Nanobody variants against a tail fiber protein

The target is a tail fiber protein: MTIFIIDGTNPIMDAVGDQPTERSITLQNKGLSDITEPFTQVLVQAGQKVTFTLIGDEAHKQLLDNLDQINGLKGNVLQIVPTEAEEPTVPASGL

The starting nanobody, numbered sequentially along its chain: EVQLVESGGGVVQPGGSLRLSCAASGFTFSDYAMHWVRQAPGKGPEWVSSINSKGVVKLYADSVKGRFTISRDNSKNTLYLQMNSLRPEDTALYYCARTPPVVLPGEGSLGAIDYSSQGTLVTVSS

The predicted pose of the binder on its target:
Amino acid sequence: MTIFIIDGTNPIMDAVGDQPTERSITLQNKGLSDITEPFTQVLVQAGQKVTFTLIGDEAHKQLLDNLDQINGLKGNVLQIVPTEAEEPTVPASGL
Amino acid sequence: EVQLVESGGGVVQPGGSLRLSCAASGFTFSDYAMHWVRQAPGKGPEWVSSINSKGVVKLYADSVKGRFTISRDNSKNTLYLQMNSLRPEDTALYYCARTPPVVLPGEGSLGAIDYSSQGTLVTVSS
């Protein structure tokens, strides 16, 4: 059974209120096109990595389910990789 | 009319803590991603942290990871930044900003800001 919330709204999570688990997630896009993960709405540009903190076990399960679906359709291109001292792709001086 | 009003800045010793708040009005706060940006004297703006509209995705600049925590309370239309283990290099004008709900890496967030506050000064000095 898969519950997928494309717009990021989850009524069950709203009802319980607490955020017990924080995870540091790094996504790497090894593909040739930009990919927006539909649950988190995080954009990972082609060839880039993004590191973010994800709140909650249900959010983590939803992310994993979506990655499986994306990778099934596009070939194994969007992967969780170890979080290291490598920078997330942050604005350095670009504004 | 859209308003973002921040508070909580001040002078603190190295190793100290501050909590910044940003009160939002004039728009549906829960529809927007929110951001903290800082500008040190004589420097350009530096992205600090972002949080998605639902509060389940948080991003941090490397310079603040492990020390700063972004959060939001959508029932109070308020954005927060908890700053711990403050260093002199954290001295800056801190302001909050909004973007549409798509969460971009920090460079994309700065380019998508459509409203920002005036800022609150944080001075970290011994």
């Amino acid at each position: 059974m898969t519950i997928f919330i494309i717009d990021g709204t989850n009524p069950i999570m709203d009802a319980v209120g607490d955020q017990p688990t924080e995870r540091s997630i790094t996504l790497q896009n090894k593909g040739l096109s930009d990919i927006t993960e539909p649950f988190t709405q995080v954009l990972v540009q082609a060839g880039q990595k993004v590191t973010f903190t994800l709140i909650g076990d249900e959010a983590h399960k939803q992310l994993l389910d979506n990655l499986d679906q994306i990778n099934g359709l596009k070939g194994n291109v969007l992967q969780i990789v170890p979080t290291e001292a490598e920078e997330p792709t942050v604005p350095a001086s670009g504004l | 009319e859209v308003q973002l009003v921040e508070s909580g800045g001040g002078v603190v010793q190295p190793g100290g803590s501050l909590r910044l708040s940003c009160a939002a009005s004039g728009f549906t706060f829960s529809d927007y991603a929110m951001h903290w940006v800082r500008q040190a004297p004589g420097k350009g703006p530096e992205w600090v942290s972002s949080i998605n509209s639902k509060g389940v995705v948080k991003l941090y600049a490397d310079s603040v990871k492990g020390r700063f925590t972004i959060s939001r309370d959508n029932s109070k239309n308020t954005l927060y930044l908890q700053m711990n283990s403050l260093r002199p290099e954290d001295t800056a004008l801190y302001y909050c900003a909004r973007t549409p709900p798509v969460v971009l890496p920090g460079e994309g967030s700065l380019g998508a800001i459509d409203y920002s506050s005036q800022g609150t000064l944080v001075t970290v000095s011994s």

All structures and binding outcomes here are computed predictions, not experimental measurements.

Problem: Binder V57 rests against target T40 and F52, while G106 has no lasting contact. What follows from V to I at position 57 with G to E at position 106?

Solution: The pair is predicted to weaken binding, so the start remains the baseline. The variant cannot be placed reliably, and neither mutation can be singled out.

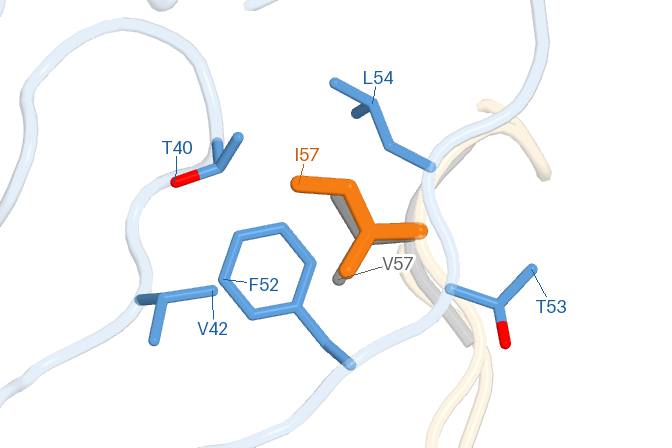
V to I at position 57, overlaid on the earlier pose near target T40 and F52, with the old side chain gray, the new orange and target residues blue. These views use one predicted model apiece and draw its polar contacts as dashes; the text follows the consensus of the predictions, so the two can differ.

Problem: In the binder's CDR3 loop, L104 lies against target L43 and P105 against target V50. How do L to D at position 104 and P to R at position 105 fare?

Solution: They are predicted to be tolerated, and the baseline stays. The pose shifts but both residues keep their partners, suggesting that neither position strictly needs a nonpolar side chain.

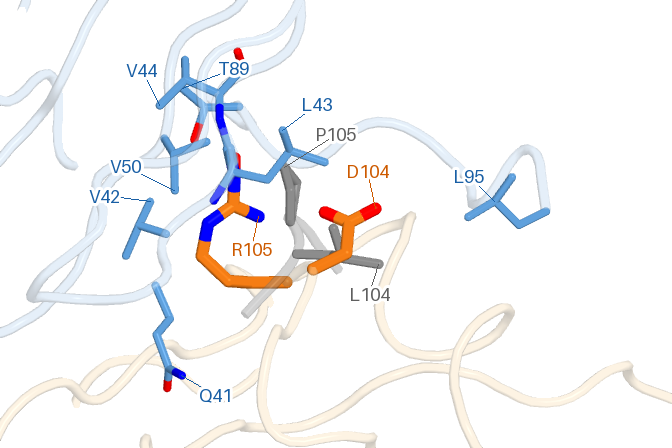
L to D at position 104 and P to R at position 105, near target L43 and V50.

Problem: In CDR2, binder G55 grazes target I55, with which binder V56 shares a backbone hydrogen bond. What about G to I at position 55 with V to A at position 56?

Solution: The modelled interface deteriorates, and both are dropped. No dependable pose emerges; losing glycine's flexibility or valine's bulk could be responsible.

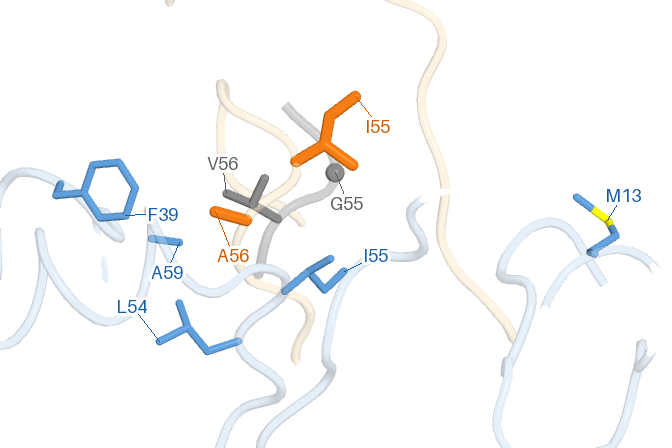
G to I at position 55 and V to A at position 56, near target F39 and I55.

Problem: Binder G106 has no regular partner on the target. Does G to S at position 106 matter?

Solution: Predicted binding is about level, and the baseline holds. The pose moves, but serine finds no partner either.

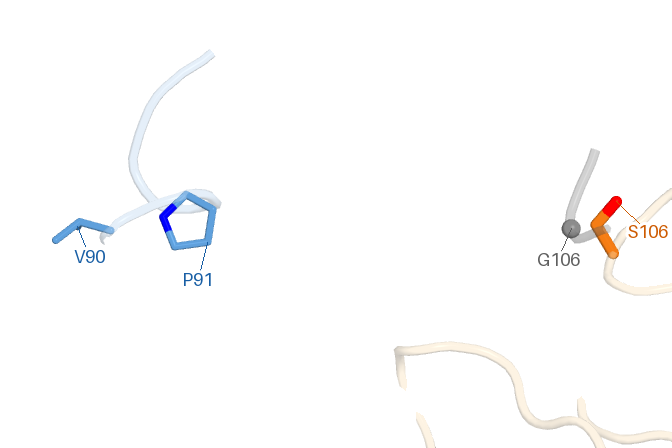
G to S at position 106, near target V90 and P91.

Problem: Binder V103 touches target V42 and pairs its backbone with target Q41 and L43; G55 brushes target I55, and G106 is unengaged. What comes of G to D at position 55, V to L at position 103 and G to P at position 106?

Solution: The set comes out roughly even in the prediction and is not adopted. Its placement is too uncertain to tell whether the backbone pairing survives.

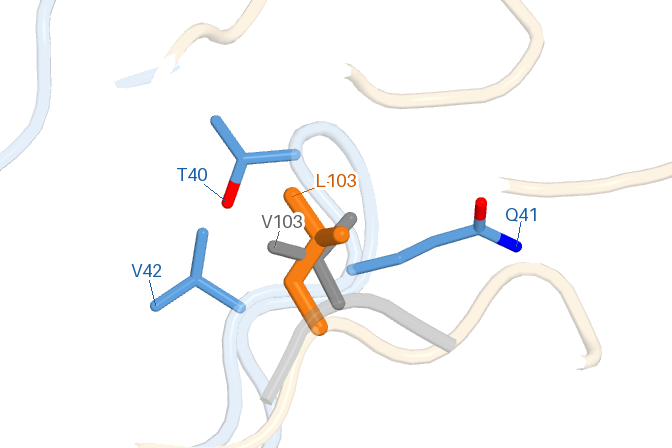
V to L at position 103, near target Q41 and V42.

Problem: Binder G55 skims target I55, and L110 makes no consistent contact. What do G to R at position 55 and L to I at position 110 do?

Solution: The variant is expected to be a weaker binder and is set aside. There is no trustworthy pose to explain why.

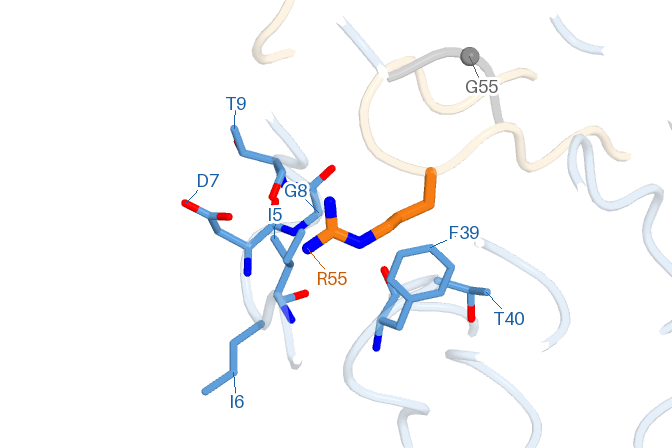
G to R at position 55, overlaid on the earlier pose near target D7, F39 and T40.

Problem: Binder K54, in CDR2, has no stable contact. How does K to L at position 54 compare?

Solution: It is predicted to be advantageous and enters the baseline. In a shifted pose, the leucine lightly touches target F39, and binder N52 gains a hydrogen bond to the backbone of target T40. A nonpolar side chain near the aromatic ring may help the loop settle.

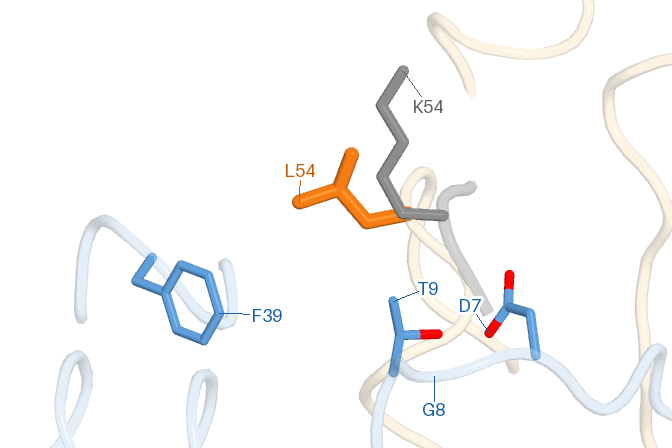
K to L at position 54, near target D7 and F39.

Problem: Binder V56 now leans on target F39 while bonding to the backbone of target I55. What happens with V to N at position 56?

Solution: This step is predicted to be severely damaging, so valine stays. The binder has no clear placement; a polar amide probably suits these hydrophobic neighbours poorly.

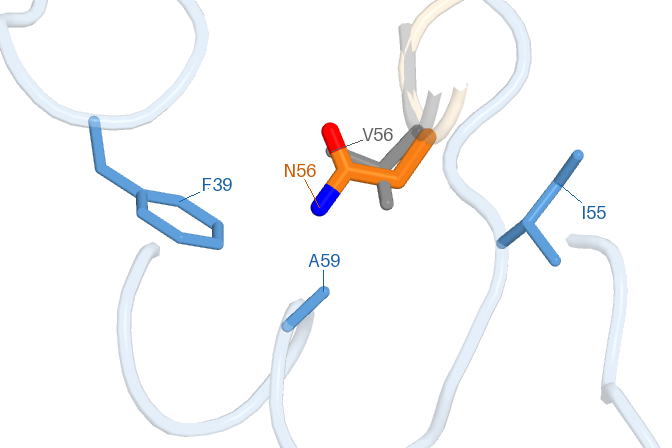
V to N at position 56, near target F39, I55 and A59.

Problem: Binder V56 meets target F39 and I55, V57 meets target T40 and F52, and E107 has no steady partner. What results from V to R at position 56, V to A at position 57 and E to P at position 107?

Solution: The variant comes out far behind in the prediction and is discarded. Its pose is unresolved. Adding charge and removing bulk at a nonpolar patch are plausible causes, though the mutations cannot be separated.

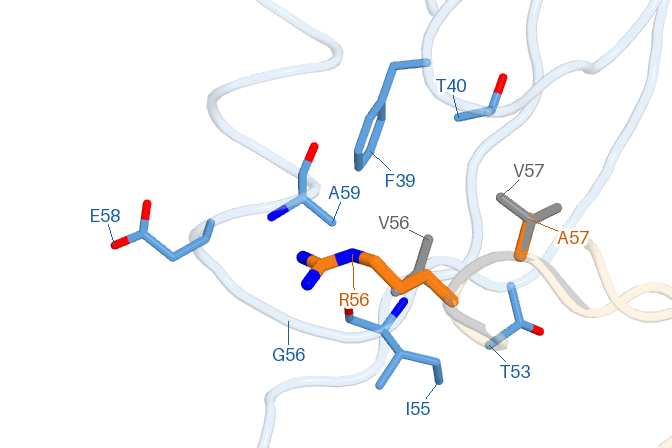
V to R at position 56 and V to A at position 57, overlaid on the earlier pose near target F39, T40 and I55.

Problem: Binder K58 pairs its backbone with target T53 and lies against target I55; P105 contacts target V50, and S109 has no regular contact. What about K to L at position 58, P to M at position 105 and S to M at position 109?

Solution: The modelled interface improves, and all three join the baseline. Binder L58 keeps the backbone bond and nestles against target T53, M105 reaches target L43 and Q45, and M109 stays unengaged. Better nonpolar packing is a possible reason, but no single mutation can take the credit.

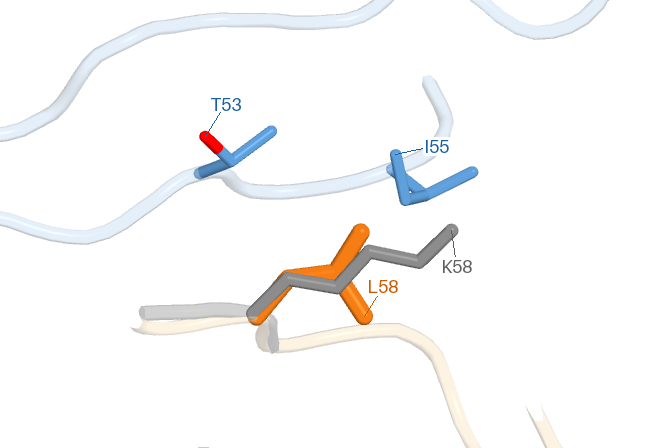
K to L at position 58, near target T53 and I55.

Problem: Binder V56 both packs against target I55 and bonds to its backbone. What is the effect of V to G at position 56?

Solution: It is predicted to weaken binding greatly and is rejected. No reliable pose remains. Glycine can still make backbone bonds, so the loss probably reflects missing side-chain packing or added flexibility.

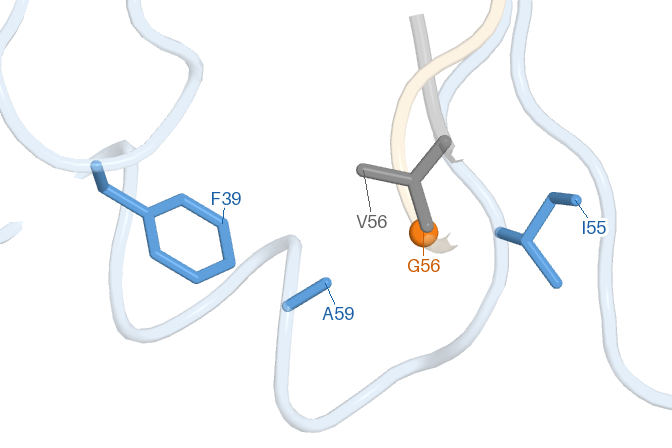
V to G at position 56, near target F39, I55 and A59.

Problem: Binder A33, in CDR1, grazes target Q41; L58 holds target T53; and V102 brushes target T36 and Q41. How do A to Q at position 33, L to V at position 58 and V to R at position 102 fare?

Solution: The modelled interface deteriorates sharply, and the baseline stands. In the altered pose, Q33 presses on target Q41, V58 keeps target T53 and adds I55, R102 skims target T36, and M105 gains target V42. These contacts do not explain the loss.

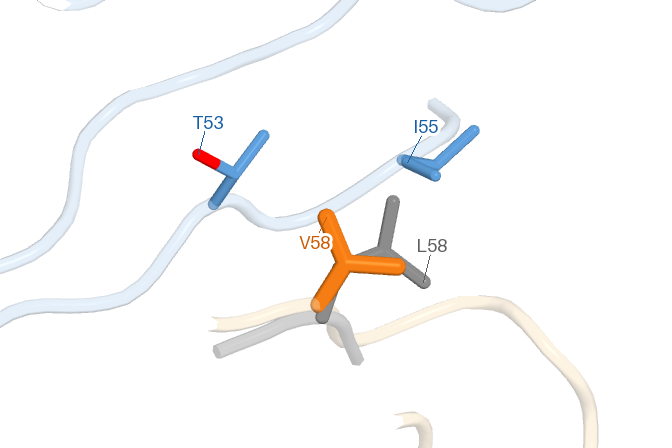
L to V at position 58, near target T53 and I55.

Problem: Binder N52 currently makes only glancing contact with target F39, T40 and Q41. What does N to M at position 52 do?

Solution: It is predicted to be damaging, so asparagine stays. Methionine lies against target Q41, but the pose shifts and binder S53 loses its backbone hydrogen bond to that residue. The longer side chain may displace the loop from its polar partners.

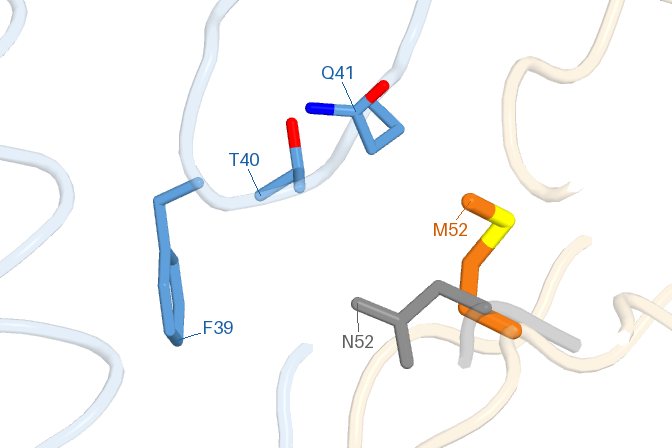
N to M at position 52, near target F39, T40 and Q41.

Problem: Binder V56 engages target I55, while M105 rests on target L43 and Q45. What follows from V to L at position 56 with M to A at position 105?

Solution: The pair is predicted to strengthen binding and is carried forward. L56 spans target F39 and I55 with its backbone bond intact, whereas A105 only brushes target L43. Leucine may fill the hydrophobic patch more fully, though its effect is not isolated.

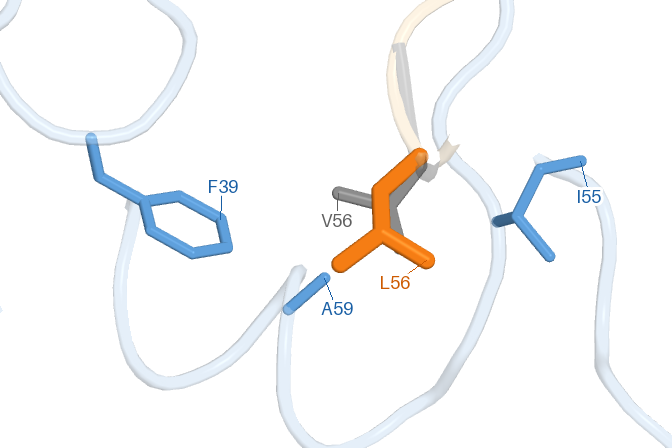
V to L at position 56, near target F39, I55 and A59.

Problem: Binder A105 sits just within reach of target L43. What happens with A to P at position 105, which restores the starting residue?

Solution: The variant is expected to be a much weaker binder, and alanine is retained. Proline has no lasting contact, the pose moves, and binder N52 and S53 lose their hydrogen bonds to target T40 and Q41. Since earlier baselines accommodate proline, its rigidity seems costly only in this changed context.

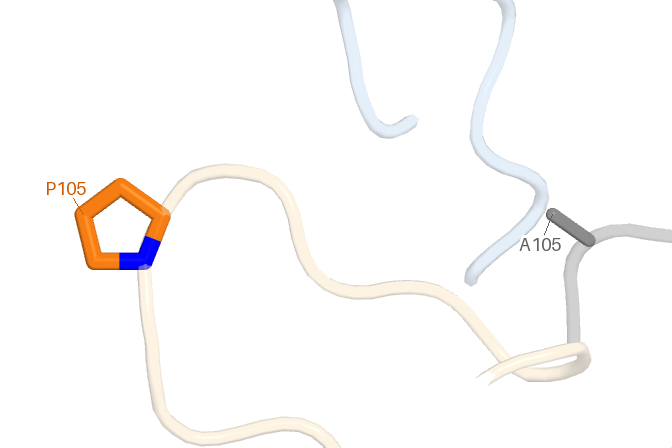
A to P at position 105, with the old binder overlaid on the new pose and no target residue near enough to draw.

Problem: Binder S53, in CDR2, hydrogen-bonds to target Q41 through both backbone and side chain. How does S to L at position 53 compare?

Solution: It falls far behind in the prediction and is not kept. Leucine finds no stable partner, and in the shifted pose binder N52 loses its bond to target T40. Serine's small size and hydroxyl probably support this polar network.

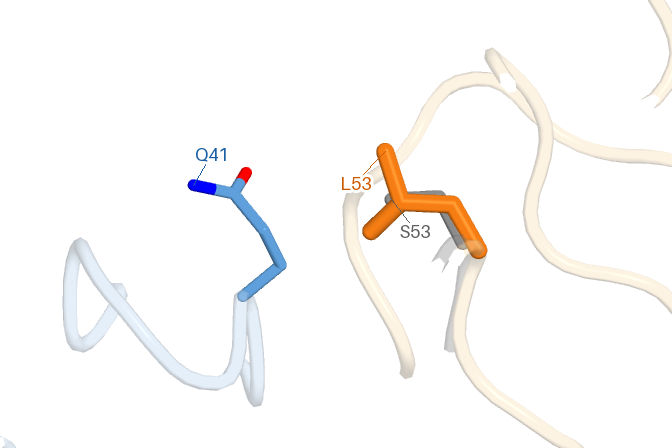
S to L at position 53, near target Q41.

The best design overall carries K to L at position 54, V to L at position 56, K to L at position 58, P to A at position 105 and S to M at position 109. Its interface is confidently modelled, and it is expected to be a far stronger binder than the start.

Its sequence: EVQLVESGGGVVQPGGSLRLSCAASGFTFSDYAMHWVRQAPGKGPEWVSSINSLGLVLLYADSVKGRFTISRDNSKNTLYLQMNSLRPEDTALYYCARTPPVVLAGEGMLGAIDYSSQGTLVTVSS

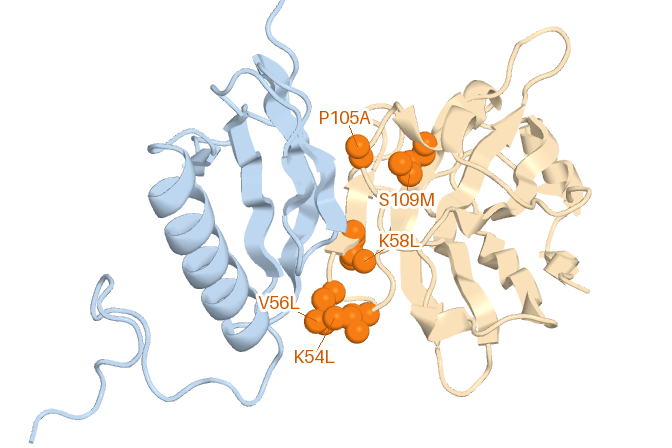
The whole final complex, with the target pale blue, the binder pale orange and side chains that differ from the start as orange spheres.

Against this target, the predictions favor an interface carried by CDR2 and the adjoining strand. Small polar side chains suit binder positions 52 and 53, where asparagine bonds to the backbone of target T40 and serine to target Q41. Aliphatic side chains suit the other contact positions: binder L54 and L56 against target F39, binder L56 and L58 against target I55, and binder V57 and L59 against target F52. Backbone hydrogen bonds tie binder positions 56 and 58 to target I55 and T53, respectively.

The predictions disfavor polar or very small residues at position 56, larger nonpolar ones at 52 or 53, and proline at 105 once the other mutations are in place. Glycine is the cautious choice at binder position 55, although its replacements are only tested alongside other mutations.